# Editing an antibody Fv against a bacterial DUF3850 protein

The starting design is an antibody Fv that sits across the β-strands of its target, a bacterial DUF3850 domain-containing protein. Every structure and binding effect here is computed, not measured.

Target: MIHQLKVLPDYYQAVIDRRKTFEIRKNDRDFQVGDLVILKEFDGAEFTKRNAKAQITYICDYAQSEDYVVFSIKLIEIGSGRECQNVLT

Starting design: VH: EVQLVESGGGLVQPGGSLRLSCAASEFTIDDYGMSWVRQAPGKGLEWVSVILEFGFTFYADSVKGRFTISRDSSKNTLYLQMNSLRAEDTAVYYCARGEGWTNFDYWGQGTLVTVSS VL: DIQMTQPPSPLFASVGDRVTITCRASQSIRNQLAWYQQKPGKAPKLLIYKASTLQSGVPSRFSGSGSETEFTLTISSLQPDDFATYYCQQTLFLPVTFGQGTKVEIK

Structure prediction before any mutation:
Amino acid sequence: MIHQLKVLPDYYQAVIDRRKTFEIRKNDRDFQVGDLVILKEFDGAEFTKRNAKAQITYICDYAQSEDYVVFSIKLIEIGSGRECQNVLT
Amino acid sequence: EVQLVESGGGLVQPGGSLRLSCAASEFTIDDYGMSWVRQAPGKGLEWVSVILEFGFTFYADSVKGRFTISRDSSKNTLYLQMNSLRAEDTAVYYCARGEGWTNFDYWGQGTLVTVSS
Amino acid sequence: DIQMTQPPSPLFASVGDRVTITCRASQSIRNQLAWYQQKPGKAPKLLIYKASTLQSGVPSRFSGSGSETEFTLTISSLQPDDFATYYCQQTLFLPVTFGQGTKVEIK
């Protein structure tokens, strides 16, 4: 499964700097270990064209609000610009 | 029946470039993960690259920055552009159809790339 | 990266033998393992995926088992057509990685 996720600029920068190695998200997408995530930088109004490719390596919901999970990511590639197919946002 | 036919292999000098093609029939390559897998003479299998259904690409570290996987939907053909070739790139190159990067259920016959002075 | 380890080649066997080939992953890959058969000069052929699911058209003498880090391909009664090299592949994480192969040779 491939998930495309919006990430605010400060959080995006922390991910590509390899300082932020996790995401906290509502699990409305059935996140699973092995799934790919495309982190798309979104400044609150527009996508900035910066994207990062990562893979989910671990998931837990311990001590989280209802329906939320924390998952670890392994950064695979930092890229600009190849747009996703029109099948997903 | 599903078929994959690789072409474009040959002899090339180190630092040279080569483009491999993989023509697919009886299925649409855009609906699958399409991979390149190589095998050096007398050695095991090494995954090289994948292009996924939505056009996302991934590469083995050994080829990242030198090889580019792509496809042409109108020709139902997968490509591998290989630049800055090295002797260790010498191998038979297979294209393979998968469910994403997994379960390679159809393979081509392979095309030999030899990188030698 | 996930390292996949297979026993040293060759594995010598006779027609009719039960042959067992093992594969070990350097970390858990759950059930996300495939087995391939390759004969000289030919492309690999998918035998088993998800550790134990037999690919369509593969003889029932082939079976797979295991999970997490230890996996087994079994040929219940070796046939002449089964002398080949067998590769395991983890299919959970990128980069895709294969074992180094186990060659089954005639005794």
């Amino acid at each position: 499964m491939i998930h495309q996720l919006k990430v605010l600029p400060d959080y995006y920068q922390a991910v590509i700097d390899r300082r932020k190695t996790f995401e906290i998200r509502k699990n409305d997408r059935d996140f699973q270990v092995g799934d790919l995530v495309i982190l798309k930088e979104f400044d609150g109004a527009e996508f900035t064209k910066r994207n990062a490719k990562a893979q989910i390596t671990y998931i837990c919901d311990y001590a989280q609000s209802e329906d939320y999970v924390v998952f670890s990511i392994k950064l695979i590639e930092i890229g600009s610009g190849r747009e996703c197919q029109n099948v997903l946002t | 029946e599903v078929q994959l036919v690789e072409s474009g292999g040959g002899l090339v000098q180190p630092g040279g470039s080569l483009r491999l093609s993989c023509a697919a029939s009886e299925f649409t390559i855009d609906d699958y993960g399409m991979s390149w897998v190589r095998q050096a003479p007398g050695k095991g299998l090494e995954w090289v690259s994948v292009i996924l259904e939505f056009g996302f690409t991934f590469y083995a570290d050994s080829v990242k920055g030198r090889f580019t996987i792509s496809r042409d939907s109108s020709k139902n053909t997968l490509y591998l552009q290989m630049n800055s070739l090295r002797a260790e790139d010498t191998a038979v190159y297979y294209c393979a159809r998968g469910e994403g990067w997994t379960n390679f259920d159809y393979w081509g016959q392979g095309t030999l790339v030899t990188v030698s002075s | 990266d996930i390292q996949m380890t297979q026993p040293p080649s060759p594995l010598f066997a006779s027609v009719g033998d039960r042959v067992t080939i093992t594969c070990r992953a350097s970390q858990s890959i759950r059930n996300q393992l495939a087995w391939y058969q390759q004969k000289p000069g030919k492309a690999p052929k998918l035998l088993i995926y998800k550790a134990s699911t037999l690919q369509s058209g593969v003889p029932s003498r082939f079976s797979g088992s295991g999970s997490e880090t230890e996996f087994t391909l079994t040929i219940s009664s070796l046939q002449p057509d089964d002398f080949a090299t067998y590769y395991c592949q983890q299919t959970l994480f990128l980069p895709v990685t294969f074992g180094q192969g186990t060659k089954v040779e005639i005794k």

Residues are numbered sequentially along each chain, not by an antibody scheme. Heavy-chain CDR-H2 lays F56 on target I2 and I38, and F58 on target L36, K53 and I76. Light-chain CDR-L3 covers the neighboring surface with L92, F93 and L94. Both loops also make backbone hydrogen bonds, to target K53 and Q55 respectively.

Each design is made from, and compared with, the best one so far, called the reference.

## Heavy-chain W101K

Heavy-chain W101, in CDR-H3, rests on target L36. With W101K in place, the binder is predicted to bind far more loosely, and it has no reliable pose. In this background, a flexible, charged lysine apparently cannot replace the ring's hydrophobic contact.

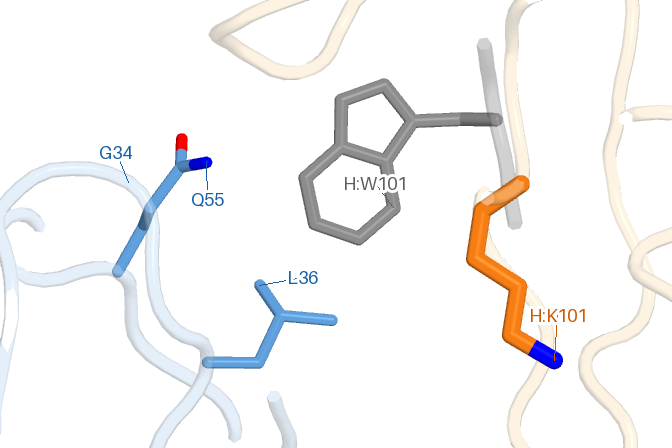
Heavy-chain W101K is overlaid on the reference pose, with the old side chain gray, the new one orange, and target G34, L36 and Q55 blue. Here and below, any dashes link polar atoms that lie close in one sampled model; a bond that most other predictions lack is treated as absent in the text.

## Heavy-chain T57E/F58D and light-chain L92Y

Heavy-chain T57 hydrogen-bonds to target K53 beside the F58 patch, while light-chain L92 touches target V33 and G34. Under these edits, the modelled interface becomes much weaker. No clear placement emerges. Putting a carboxylate against target L36 and I76 is plausibly costly, though the edits cannot be separated.

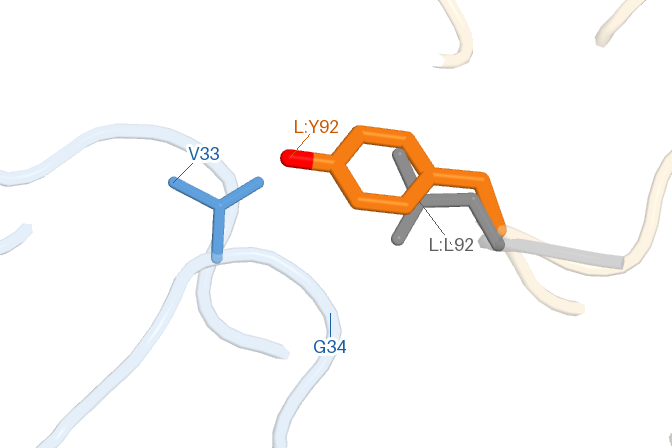
Light-chain L92Y is overlaid on the reference pose beside target V33 and G34.

## Heavy-chain T57Y/F58L and light-chain F93N

The same heavy-chain pair changes along with light-chain F93, which lies against target V33, Q55 and T57. These edits likely make a far looser binder than the reference. Its pose is uncertain, perhaps because two broad rings give way to smaller side chains.

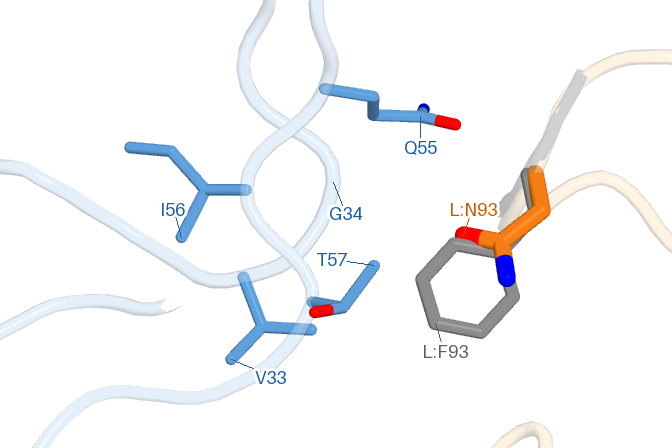
Light-chain F93N is overlaid on the reference pose near target V33, Q55 and T57.

## Light-chain R30F/L92Q

Light-chain R30, in CDR-L1, and L92 both touch target V33. The variant's affinity is estimated to be far below the reference's. There is no dependable pose to inspect, but polar glutamine may cover that valine less well than leucine.

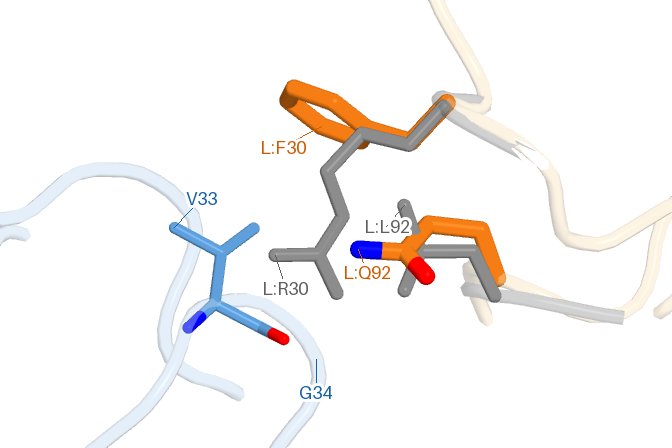
Light-chain R30F/L92Q is overlaid on the reference pose beside target V33 and G34.

## Heavy-chain F54L/T102F

Heavy-chain F54 touches target V87, while T102, in CDR-H3, makes no lasting contact. In a word, the prediction is better, and this design becomes the reference.

Neither new side chain holds the target steadily. However, heavy-chain W101 now reaches target M1 and I2, while light-chain F93 loses target Q55. The benefit may be indirect, arising from how the loops settle.

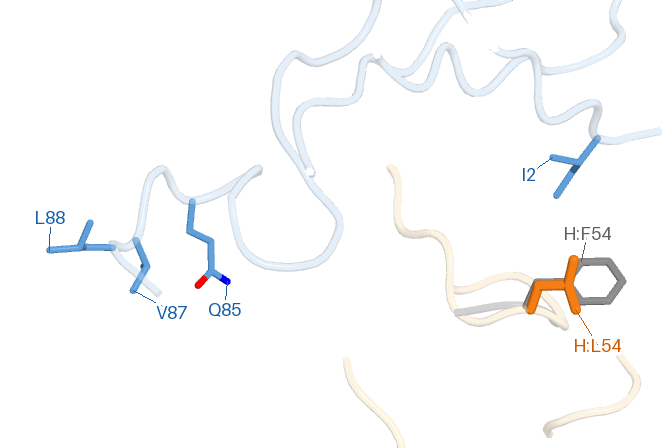
Heavy-chain F54L is shown with target I2, Q85, V87 and L88.

## Heavy-chain G55D/F56Y

Heavy-chain G55 has no regular target partner, and F56 covers target I2 and I38. The call here is that predicted binding is up, so both edits carry forward.

Heavy-chain Y56 keeps those contacts, D55 stays unengaged, and E53 gains contact with target I2. Tyrosine preserves the ring while adding a hydroxyl near target Q4, which may suit this partly polar surface. Either edit could be responsible.

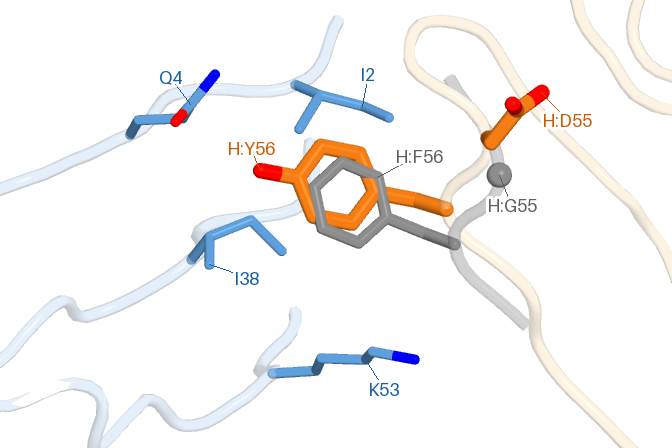
Heavy-chain G55D/F56Y is shown with target I2, Q4, I38 and K53.

## Light-chain R30Q

In the reference, light-chain R30 only grazes target V33. With R30Q, the binder is predicted to bind more tightly, and the edit is kept. Glutamine removes a positive charge but touches the valine just as lightly, so the contacts do not explain the gain.

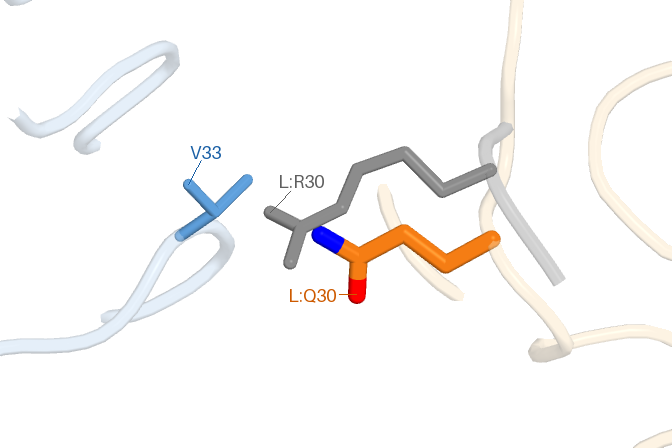
Light-chain R30Q is shown beside target V33.

## Heavy-chain F58P and light-chain L94F

Both original residues touch target L36, and the light-chain L94 backbone bonds to target Q55. Under these edits, the interface is expected to become much weaker. The binder finds no convincing position. Proline removes the aromatic surface and constrains the backbone, while phenylalanine may crowd the leucine's site.

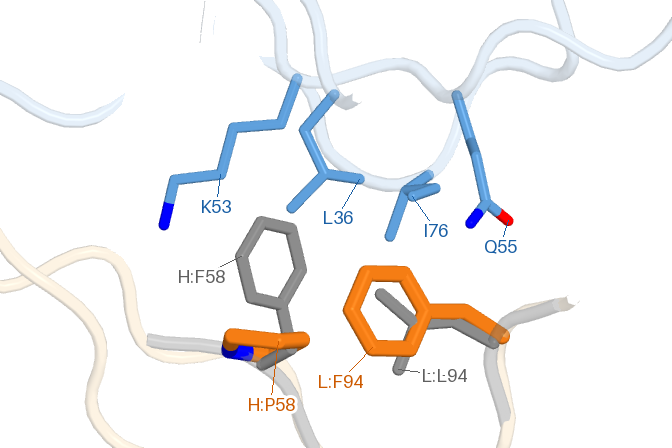
Heavy-chain F58P and light-chain L94F are overlaid on the reference pose with target L36, K53, Q55 and I76.

## Light-chain L33V

Light-chain L33, in CDR-L1, makes no lasting target contact. L33V likely leaves binding neither tighter nor looser, and the reference stands. Valine also stays off the target, and the smaller hydrophobic side chain seems tolerated.

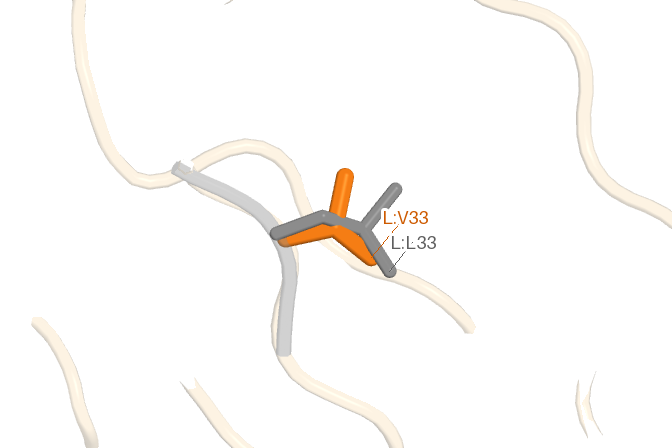
Light-chain L33V is shown with no target residue close enough to draw.

## Heavy-chain G98V

Heavy-chain G98 lies in CDR-H3 without a steady target partner. The variant's affinity is estimated to be much lower than the reference's. Valine adds no contact, the pose shifts, and heavy-chain W101 loses target I2. The loop may need glycine's small size or backbone freedom.

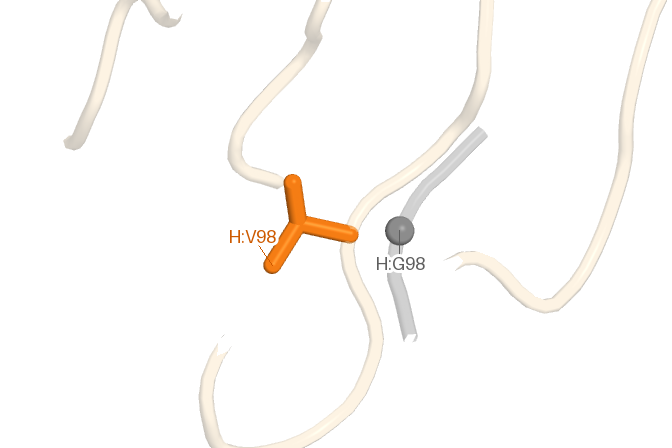
Heavy-chain G98V is shown with no target residue nearby.

## Heavy-chain L52P/L54F and light-chain L92R

Heavy-chain L52 rests on target I2, and L54 brushes target Q4 and C84. Light-chain L92 covers target V33. The prediction, in brief, is far worse, with no trustworthy pose. Proline could distort CDR-H2, and arginine brings charge to a hydrophobic contact.

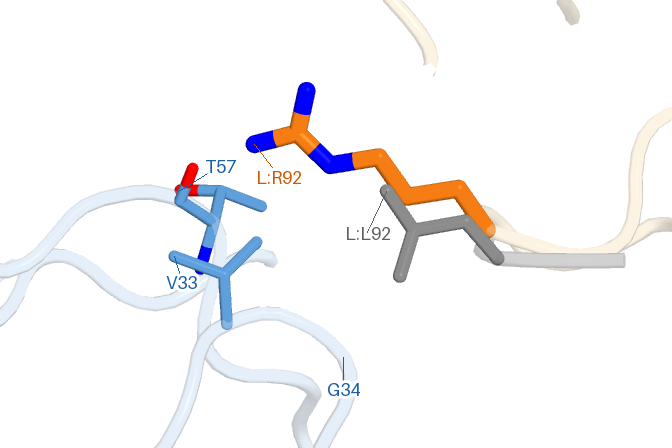
Light-chain L92R is overlaid on the reference pose near target V33, G34 and T57.

## Heavy-chain E53L and light-chain F93Y/L94Y

Heavy-chain E53 touches target I2. Light-chain F93 meets target V33 and T57, and L94 meets target L36. The computed call is that binding is sharply down.

Light-chain Y93 keeps its partners, while Y94 retains its backbone bond but trades target L36 for I76. Heavy-chain L53 loses target I2, although Y56 gains packing against target Q4. The lost contacts may outweigh the new ones.

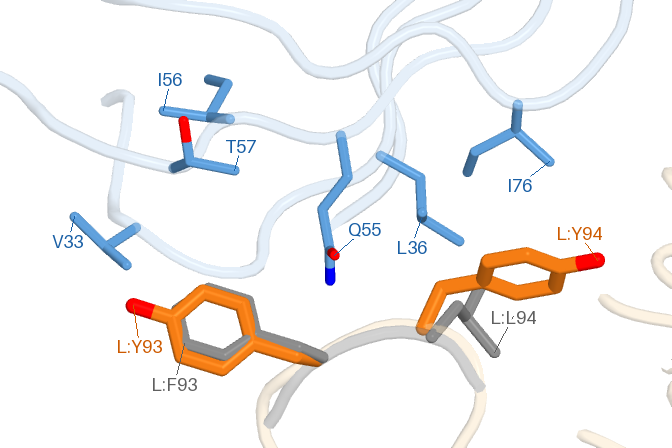
Light-chain F93Y/L94Y is shown with target V33, L36, Q55, T57 and I76.

## Light-chain I29V

Light-chain I29, in CDR-L1, has no persistent target contact. With I29V, the binder is predicted to bind about as before, so the edit is not kept. Valine makes no contact either, which probably explains the small effect.

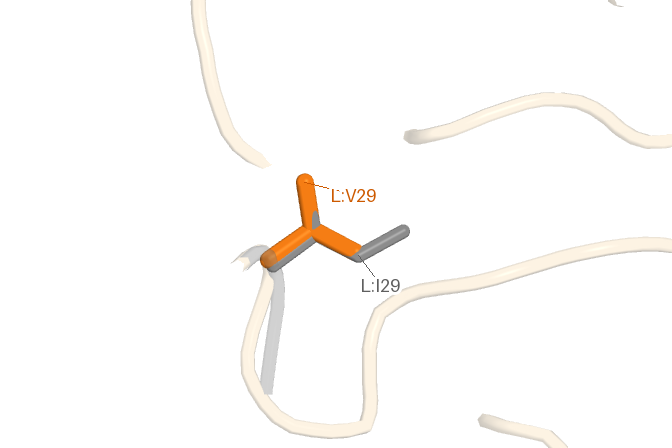
Light-chain I29V is shown with no target residue within drawing range.

## Heavy-chain Y56F/F58Q

In the reference, heavy-chain Y56 covers target I2 and I38 and hydrogen-bonds to target Q4. Heavy-chain F58 still spans target L36, K53 and I76. Under Y56F/F58Q, the modelled interface becomes far weaker, and the placement is unresolved. Earlier references dock with F56, so suspicion leans toward the glutamine, though the lost hydroxyl may also matter.

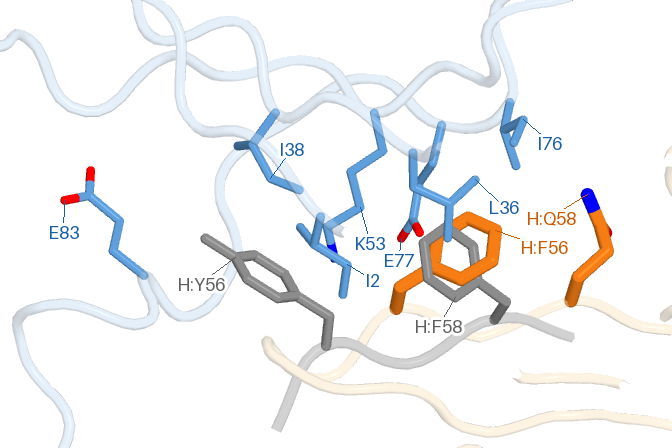
Heavy-chain Y56F/F58Q is overlaid on the reference pose with target I2, L36, I38, K53 and I76.

## Light-chain V96I

Light-chain V96 sits in CDR-L3 without engaging the target. V96I likely binds about as tightly as the reference, which stays unchanged. Isoleucine's extra carbon creates no steady contact.

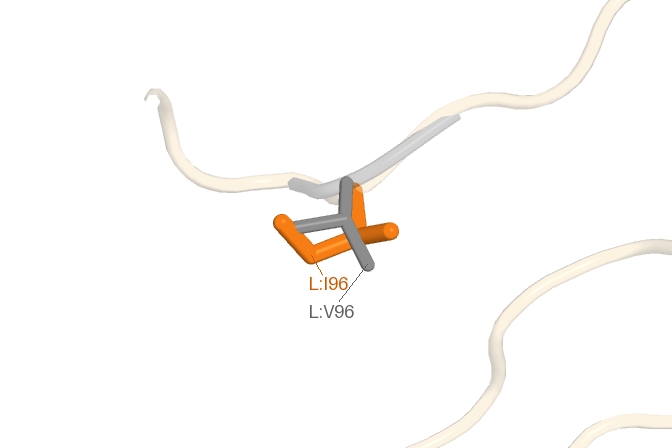
Light-chain V96I is shown with no target residue nearby.

## Heavy-chain T57W/F58Y and light-chain F93Y

Heavy-chain T57 and F58 meet the target around K53, while light-chain F93 lies on target V33 and T57. Estimated affinity falls far below the reference's, with no reliable pose. Both phenyl rings survive, so tryptophan's bulk or a poorly accommodated hydroxyl may be responsible.

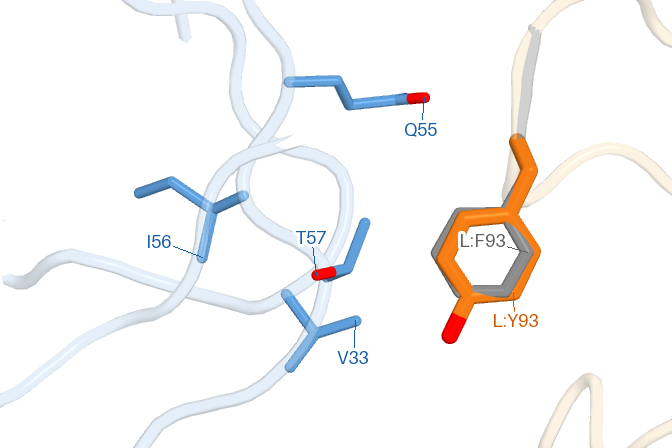
Light-chain F93Y is overlaid on the reference pose near target V33, Q55, I56 and T57.

## Heavy-chain I29V/W101K and light-chain V96I

Heavy-chain W101 lies against target M1, I2 and L36. Heavy-chain I29, in CDR-H1, and light-chain V96 have no lasting contacts. In a word, the prediction is better, and all three edits carry forward.

Heavy-chain K101 only brushes target M1, and the other two new residues stay off the target. Elsewhere, heavy-chain E53 gains a hydrogen bond to the target I2 backbone, and light-chain L92 regains target G34.

W101K alone is strongly disfavored in the starting design, and V96I alone is about neutral. The accumulated edits may let other contacts take over from the tryptophan, but no single edit can be credited.

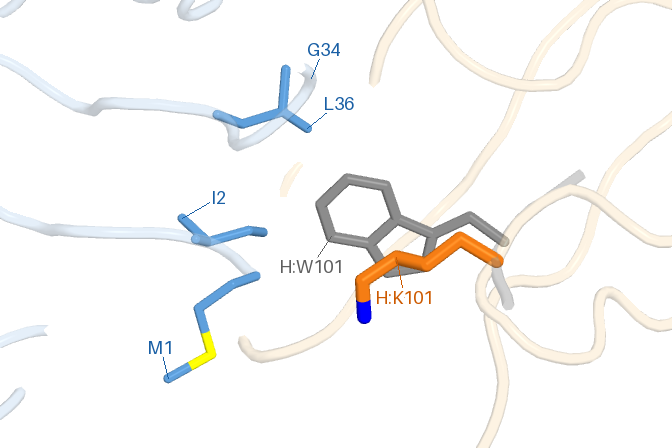
Heavy-chain W101K is shown with target M1, I2, G34 and L36.

## The resulting design

This last design is the best overall: VH: EVQLVESGGGLVQPGGSLRLSCAASEFTVDDYGMSWVRQAPGKGLEWVSVILELDYTFYADSVKGRFTISRDSSKNTLYLQMNSLRAEDTAVYYCARGEGKFNFDYWGQGTLVTVSS VL: DIQMTQPPSPLFASVGDRVTITCRASQSIQNQLAWYQQKPGKAPKLLIYKASTLQSGVPSRFSGSGSETEFTLTISSLQPDDFATYYCQQTLFLPITFGQGTKVEIK

It carries heavy-chain I29V/F54L/G55D/F56Y/W101K/T102F and light-chain R30Q/V96I. It is predicted to bind far better than the start, with moderate confidence in the modelled interface.

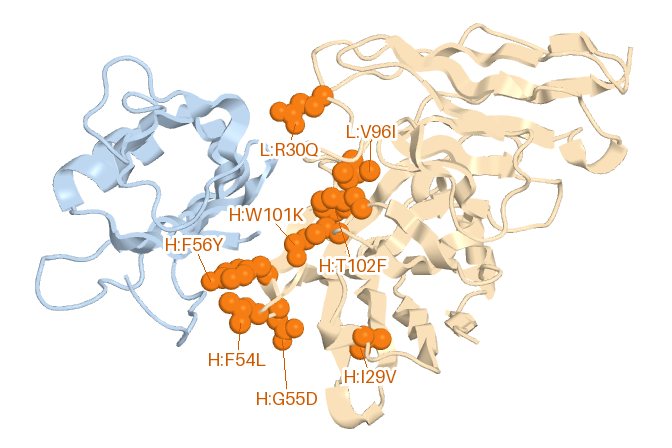
The final complex shows the target in pale blue and the binder in pale orange, with side chains that differ from the start as orange spheres.

## What this target wants

The predictions favor hydrophobic cover over the target's strands, held in register by hydrogen bonds. In the heavy chain, that means phenylalanine at 58 on target L36, K53 and I76, and tyrosine at 56 reaching target I2, I38 and Q4. Heavy-chain L52 and E53 also hold target I2, L54 touches target C84, and the T57 backbone bonds to target K53.

In the light chain, they favor nonpolar L92, F93 and L94 across target V33, G34, T57 and L36, with backbone bonds to target Q55. At the edge, neutral glutamine is preferred to arginine at light-chain 30. Whether heavy-chain 101 tolerates lysine depends on the rest of the design.

The predictions disfavor valine in place of heavy-chain G98, and every tested combination that replaces heavy-chain F58 or light-chain L92, F93 or L94. Those four residues are never edited alone, so their individual importance is inferred, but charge, polar groups, proline and extra bulk there look best avoided.